# Substitutions in an antibody Fv directed at a small secreted protein from Diaporthe

The target was a small secreted protein from Diaporthe.

Target sequence (residues cited without a prefix): MKPTSTVLTAALGAASVAQAVTNTTFGFGHGVANYTDGHADNALWVNGEDACDYIYLGVFLETMCDFRGGWFEAPDGSWYQFTGCGTGIGNFCLHNEDHTLISCPTWSRYPHVGDGCSNEHGDYFVDRYFIF

Starting Fv (heavy chain H: and light chain L:, each numbered sequentially): VH: EVQLVESGGGLVQPGGSLRLSCAASEFNVDDYPLSWVRQAPGKGLEWVSVIEIGGSTYYADSVKGRFTISRDSSKNTLYLQMNSLRAEDTAVYYCARASKLGSLAYWGQGTLVTVSS VL: DIQMTQPPSPLFASVGDRVTITCRASQSVSKLLAWYQQKPGKAPKLLIYKASSLDSGVPSRFSGSGSETEFTLTISSLQPDDFATYYCQQLYSFPYTFGQGTKVEIK

Here is the predicted structure of the unmutated complex.
Amino acid sequence: MKPTSTVLTAALGAASVAQAVTNTTFGFGHGVANYTDGHADNALWVNGEDACDYIYLGVFLETMCDFRGGWFEAPDGSWYQFTGCGTGIGNFCLHNEDHTLISCPTWSRYPHVGDGCSNEHGDYFVDRYFIF
Amino acid sequence: EVQLVESGGGLVQPGGSLRLSCAASEFNVDDYPLSWVRQAPGKGLEWVSVIEIGGSTYYADSVKGRFTISRDSSKNTLYLQMNSLRAEDTAVYYCARASKLGSLAYWGQGTLVTVSS
Amino acid sequence: DIQMTQPPSPLFASVGDRVTITCRASQSVSKLLAWYQQKPGKAPKLLIYKASSLDSGVPSRFSGSGSETEFTLTISSLQPDDFATYYCQQLYSFPYTFGQGTKVEIK
């Protein structure tokens, strides 16, 4: 792995090490299964990983920020929070555990970004709506 | 230093209204989650409400529909509008600012609200 | 709503004692659990966030452990300044409920 020029000035900082190892972005959308009477899971995954292995963020009946207060733990142990659900698209963003802005969503629809997924309940697929 | 100063508490009749203010210094009220927490005399802490970064608001079931949390960036102040007050709303009301993972590291001194005939 | 249960108050202890206060959640709250100390007439003070992480300036005799539904605050050697009421709070799901508090009193 090679540090980018944007992190060269942070020689010993924890943020520079994390940036050099984990410049993580996320896909967000829905996991959709026939066995759930058509309700969809709010789904989040690390971009570049298998979207079938998404993090469950509750059902689409309400805003996603209500589920776990919008908090989730990424596979590397880092914590993030979704904020601004239902207050307009410009306010729907991702923050780190210190409440520092990480990113706001870019609309990026990709139907069946996870296709042919299965678990103990049956088959499902994953649609993407945003990249963070 | 981060400071939070509540004001606007007082005596009010059941069914009345009151607005609490929380003046913030050394940070912008838009940049952190801000909460109201209350404590009835001789009782424990009760979470009341939060306004998250980005403006989403959440309430305890006991106050939902009666209380409204808001903030004013130009005055750097958090508010709690309390309507249809009941005797069980009698408490010291604290404002608090979130730190890591929403934990409440900064608190005001509290302001007393008494709801009594 | 997630209920947070602490042991009944008061908990009697002497200076120098190891004091353990538990907090049980009615469902998993992951590690999103904070501990607060409160003295009469004062606002609460954050001690522990994320179940086990000490807030800045908190003495090292305080520690936290646990995850999911069972959490423990430990004071390794109780000092006179530690007689207070202690609250846990889950930060996992709205409403962000507190435990009812555990008051540590002199024996």

Nothing was measured in the laboratory; all structures and effects on binding were computed predictions.

## Step 1: H:Ile53Leu/H:Tyr58Leu

Both substitutions lay in CDR-H2. H:Ile53 had rested against Thr83, His95 and His99, its backbone hydrogen-bonded to Thr83, while H:Tyr58 had lain against Asp66 and hydrogen-bonded to it.

The variant was predicted to be a worse binder than the starting design, which remained the current lead. It could not be placed reliably on the target. Leucine branches differently from isoleucine and lacks tyrosine's ring and hydroxyl, so either change could have been responsible.

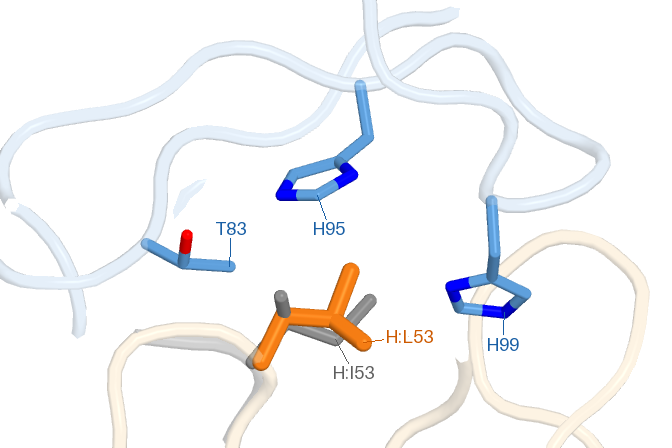
H:Ile53Leu is shown with the old side chain in gray, the new one in orange, and target Thr83, His95 and His99 in blue. Here and below, any dashes link polar atoms that lie close in one sampled model; the text follows the consensus of the predictions, so the two can differ.

## Step 2: H:Pro33Ala/L:Tyr96Leu

H:Pro33 in CDR-H1 had leaned on His99, whereas L:Tyr96 in CDR-L3 had only grazed Gly69 and Trp71.

Modelled against the target, the variant showed a loss in affinity and was set aside. Its binding geometry was uncertain. Alanine offers the histidine less surface than a proline ring does, but that effect could not be separated from removal of the tyrosine.

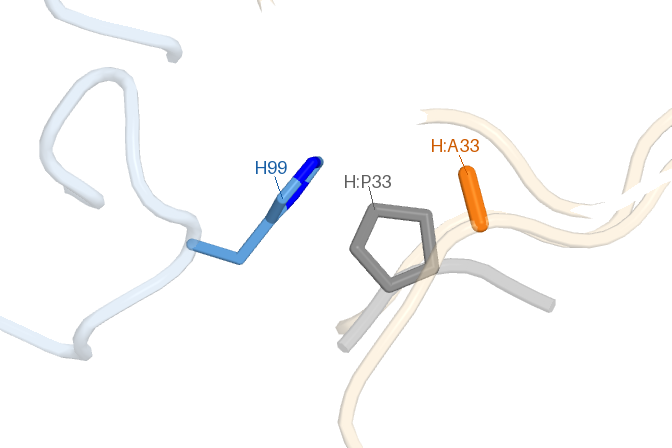
H:Pro33Ala is shown beside target His99.

## Step 3: H:Tyr58Val/H:Ser99Pro

Valine replaced H:Tyr58, the partner of Asp66, and proline replaced H:Ser99 in CDR-H3, whose backbone had hydrogen-bonded to target His99.

In the prediction, the variant behaved as a compromised binder, and it was dropped. No dependable complex emerged. Valine cannot reproduce the tyrosine's hydrogen bond, and proline restricts the backbone and removes its amide hydrogen; either might have mattered.

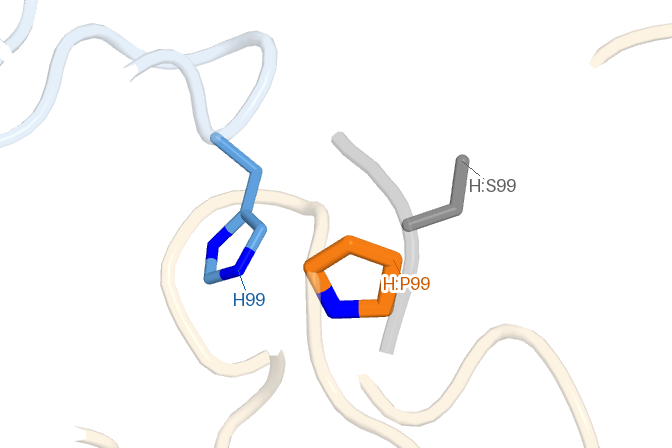
H:Ser99Pro is shown with target His99.

## Step 4: L:Leu32Lys

Lysine was introduced in CDR-L1, where L:Leu32 had nestled against Trp71 and Trp79.

This variant was expected to bind the target less well than the current lead, so leucine stayed. The new contacts could not be established, but a charged group probably paid a price for shedding water beside these largely nonpolar rings.

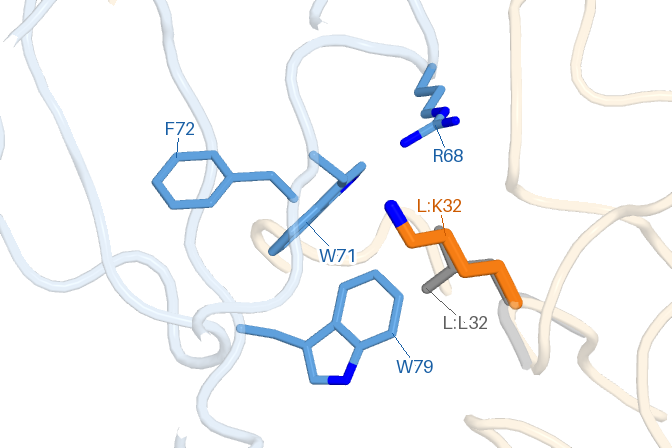
L:Leu32Lys is overlaid on the earlier design's pose, near target Arg68, Trp71, Phe72 and Trp79.

## Step 5: H:Tyr58Leu/H:Ala98Thr

Leucine again replaced the tyrosine that engaged Asp66, this time alongside threonine at H:Ala98, a CDR-H3 residue that had sat against His99.

The computed result was a loss in affinity, and neither substitution was kept. The variant had no well-defined position on the target. Loss of the Asp66 hydrogen bond was a plausible cause, although the larger threonine might also have crowded His99.

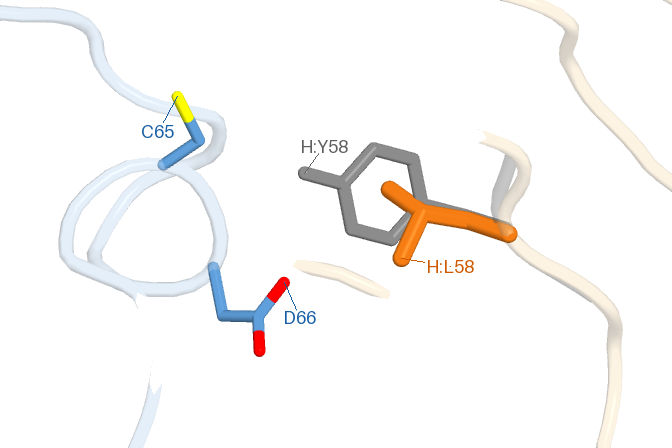
H:Tyr58Leu is superimposed on the earlier design's pose, beside target Cys65 and Asp66.

## Step 6: H:Tyr58Phe

This substitution preserved the ring that had lain against Asp66 and removed only the hydroxyl.

The modelled variant behaved as a weaker binder, and tyrosine was retained. Although its placement was unreliable, the single change suggested that the hydroxyl, a good hydrogen-bond donor to a carboxylate, was important. The leucine and valine variants fitted that reading, but each had carried a second substitution.

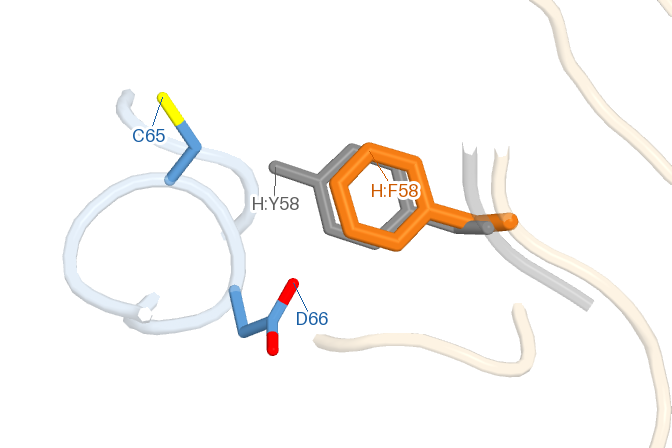
H:Tyr58Phe is shown with target Cys65 and Asp66.

## Step 7: L:Leu32Val

The leucine facing Trp71 and Trp79 was exchanged for valine, which is also nonpolar but shorter.

The variant was a worse predicted binder than the current lead and was discarded. It yielded no trustworthy contacts. Hydrophobicity alone appeared insufficient, perhaps because valine branches close to the backbone and lacks leucine's reach.

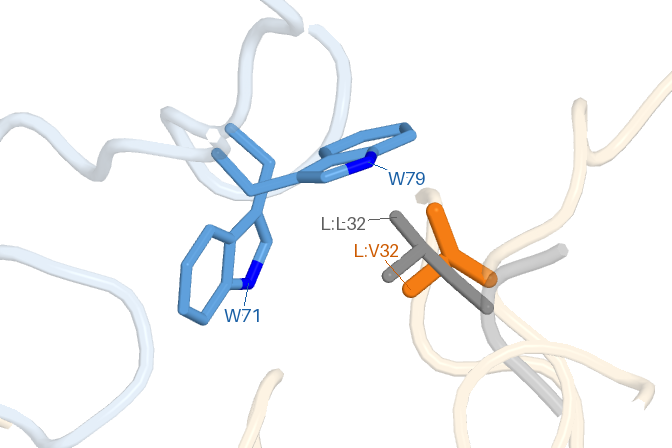
L:Leu32Val is shown with target Trp71 and Trp79.

## Step 8: L:Leu32His

Histidine put a flat, polar ring in place of the same leucine beside Trp71 and Trp79.

Evaluation against the target predicted a loss in affinity, leaving the current lead unchanged. The binding arrangement was again unresolved. Taken with lysine and valine, this result implied that the site preferred both leucine's nonpolar character and its shape.

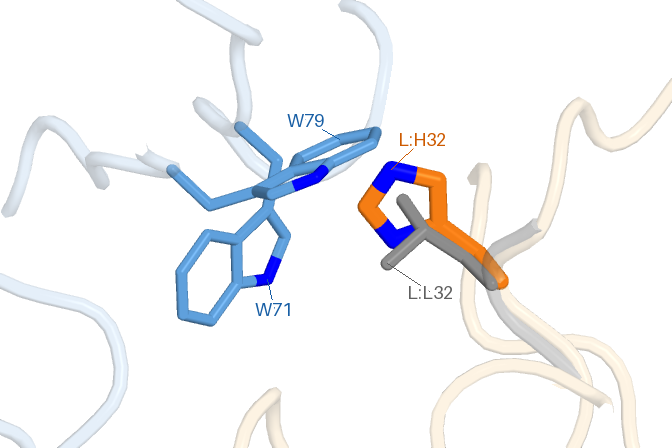
L:Leu32His is laid onto the earlier design's pose, with target Trp71 and Trp79.

## Step 9: L:Leu91Ile

L:Leu91 in CDR-L3, which had made only glancing contact with Trp71, was changed to its isomer isoleucine.

The variant behaved as an improved binder in the model and became the current lead. L:Ile91 itself had no persistent contact with the target. Elsewhere, the backbone of H:Leu101 gained a hydrogen bond to His99, while L:Leu32 lost its packing against Trp71 and L:Tyr92 lost its main-chain hydrogen bond with Gly69. The benefit was probably indirect, with the altered branching shifting how neighboring loops settled.

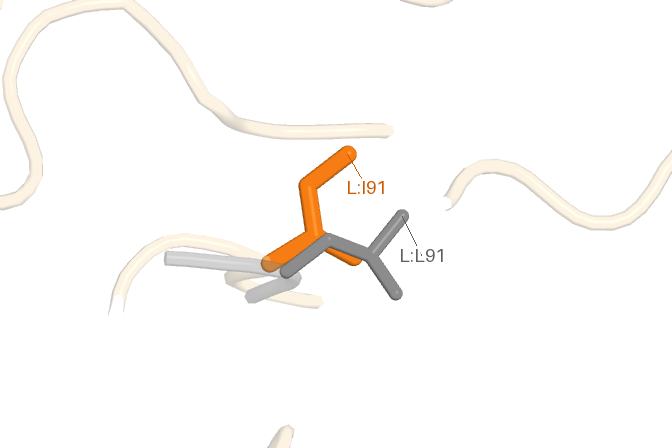
L:Leu91Ile is shown with no target residue near enough to draw.

## Step 10: H:Ser56Asn

Asparagine replaced H:Ser56 in CDR-H2. The serine had hydrogen-bonded to the Cys85 backbone in the starting design, but in the current lead it merely brushed Gly84 and Cys85.

The calculation indicated a gain in affinity, and the substitution was carried forward with L:Leu91Ile. H:Asn56 formed a hydrogen bond to the backbone of Cys85. Its longer amide side chain presumably spanned a gap to this target loop that serine no longer bridged.

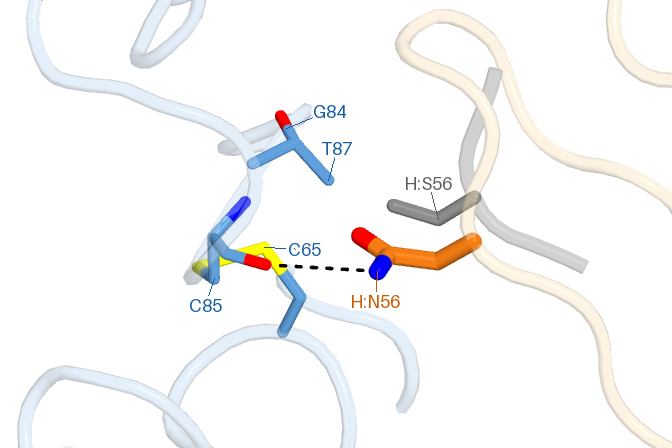
H:Ser56Asn is shown with target Cys65, Gly84, Cys85 and Thr87.

## Step 11: L:Ser30Ile

L:Ser30 in CDR-L1, in marginal contact with Trp79, was replaced by the larger, nonpolar isoleucine.

The variant was predicted to be a far worse binder than the current lead and was rejected. L:Ile30 did pack against Trp79, but the backbone hydrogen bond from H:Leu101 to His99 disappeared. The added bulk may have shifted the Fv, gaining a local contact at the expense of the fit elsewhere.

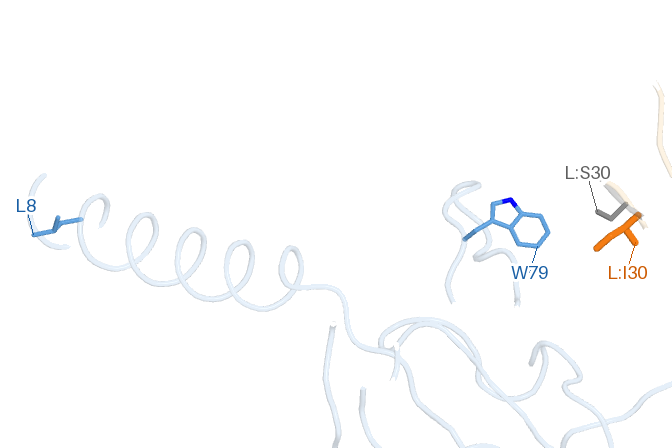
L:Ser30Ile is shown with target Leu8 and Trp79.

## Step 12: L:Leu32Tyr/L:Tyr92Gln

In the current lead, L:Leu32 had rested on Trp79, and L:Tyr92 in CDR-L3 had lain against Arg68.

As modelled, the variant behaved as a severely compromised binder, and both original residues stayed. No credible structure of the complex was obtained. Tyrosine may have been too bulky for the leucine site, and glutamine offered the arginine no aromatic face, but their contributions could not be separated.

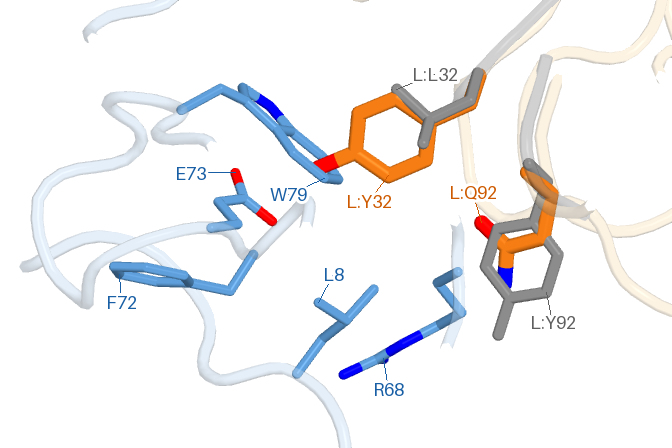
L:Leu32Tyr/L:Tyr92Gln is overlaid on the earlier design's pose, with target Leu8, Arg68, Phe72, Glu73 and Trp79.

## Step 13: H:Glu52Leu/H:Lys100Asn

H:Glu52 in CDR-H2 had hydrogen-bonded to Gln81. H:Lys100 in CDR-H3 had packed against Asp98 and formed a salt bridge with it.

The variant was expected to bind far more weakly than the current lead and was not kept. Its contacts remained undetermined. Leucine's side chain cannot hydrogen-bond and asparagine carries no charge, so the loss of either polar interaction, or both, could have explained the result.

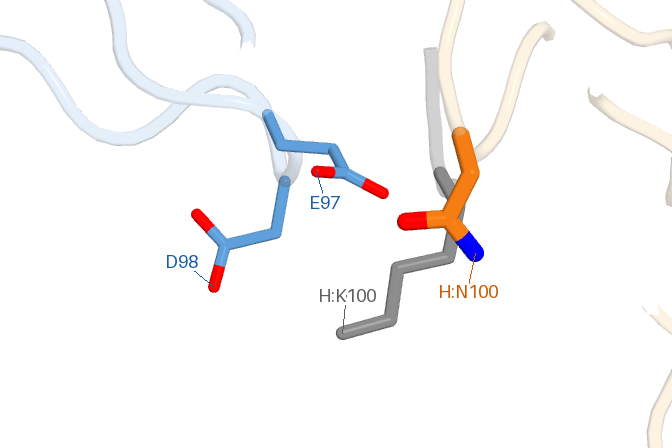
H:Lys100Asn is shown with target Glu97 and Asp98.

## Step 14: H:Leu101Met

H:Leu101 in CDR-H3 had packed against Trp71, Trp79 and Glu97, while its backbone hydrogen-bonded to His99 and to the main chain of Glu97.

Modelled against the target, the variant showed essentially no change in affinity, and the current lead kept leucine. Methionine reproduced all of these interactions, although H:Ala98 no longer packed against His99. A flexible, nonpolar side chain of similar size apparently covered the tryptophans without disturbing the backbone bonds.

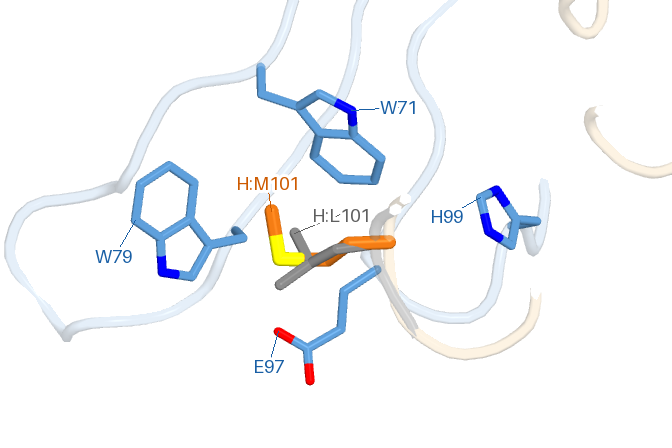
H:Leu101Met is shown with target Trp71, Trp79, Glu97 and His99.

## Step 15: H:Ser99Lys/L:Phe94Tyr

H:Ser99 had hydrogen-bonded through its backbone to target His99, and L:Phe94 in CDR-L3 had lain over Gly69.

The variant behaved as an improved binder in the prediction, and both substitutions were adopted. L:Tyr94 still covered Gly69. H:Lys99 lost the hydrogen bond and only skimmed Glu97, Asp98 and His99, and H:Ala98 ceased to pack against His99. These contacts did not explain the gain. Longer-range attraction between lysine and the acidic loop was possible, but neither substitution was tested alone.

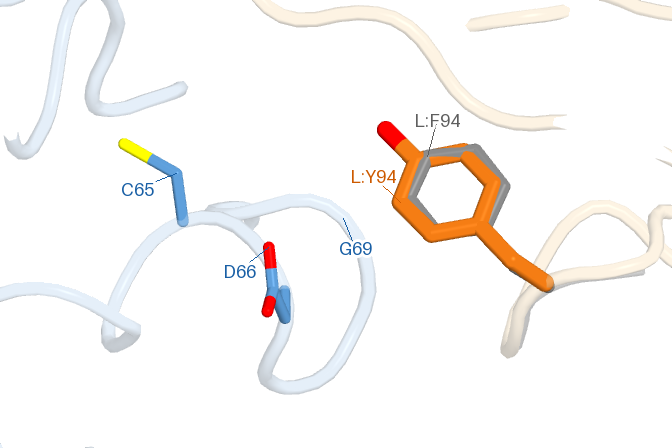
L:Phe94Tyr is shown with target Cys65, Asp66 and Gly69.

## The H:Ser56Asn/H:Ser99Lys/L:Leu91Ile/L:Phe94Tyr design

The best design overall had this sequence: VH: EVQLVESGGGLVQPGGSLRLSCAASEFNVDDYPLSWVRQAPGKGLEWVSVIEIGGNTYYADSVKGRFTISRDSSKNTLYLQMNSLRAEDTAVYYCARAKKLGSLAYWGQGTLVTVSS VL: DIQMTQPPSPLFASVGDRVTITCRASQSVSKLLAWYQQKPGKAPKLLIYKASSLDSGVPSRFSGSGSETEFTLTISSLQPDDFATYYCQQIYSYPYTFGQGTKVEIK

It was predicted to bind far better than the starting Fv, although confidence in its modelled interface was only moderate.

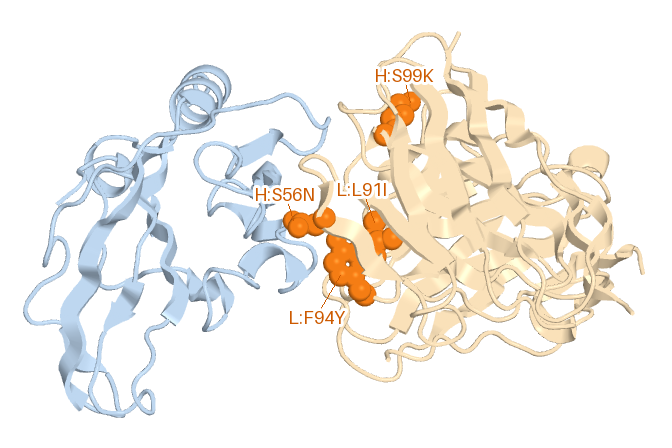
The whole final complex is shown with the target in pale blue, the binder in pale orange, and side chains that differ from the start as orange spheres.

## What the predictions favored

At the target's strand tryptophans, the predictions favored medium-sized nonpolar side chains: leucine or methionine at H:101 against Trp71 and Trp79, and leucine at L:32 against Trp79. H:Tyr32, H:Pro33 and H:Ile53 packed around His99, while the aromatic rings at L:92 and L:94 met Arg68 and Gly69.

The preferred polar partners had the reach and charge to match the target. H:Tyr58 supplied a hydroxyl for Asp66, H:Asn56 an amide for the Cys85 backbone, and H:Glu52 a hydrogen bond to Gln81. In the final model, H:Lys100, L:Lys50 and L:Lys31 formed salt bridges with Asp98, Glu97 and Glu73, respectively. Isoleucine at L:91 and the H:Lys99/L:Tyr94 pair were also favored, despite adding no firm contact of their own.

The predictions argued against removing the H:Tyr58 hydroxyl, placing a charged, polar or shorter residue at L:32, and enlarging L:Ser30 to isoleucine. The paired replacements H:Glu52Leu/H:Lys100Asn and L:Leu32Tyr/L:Tyr92Gln were strongly disfavored. Overall, the favored binder kept its tryptophan packing and salt bridges and was refined at the positions around them.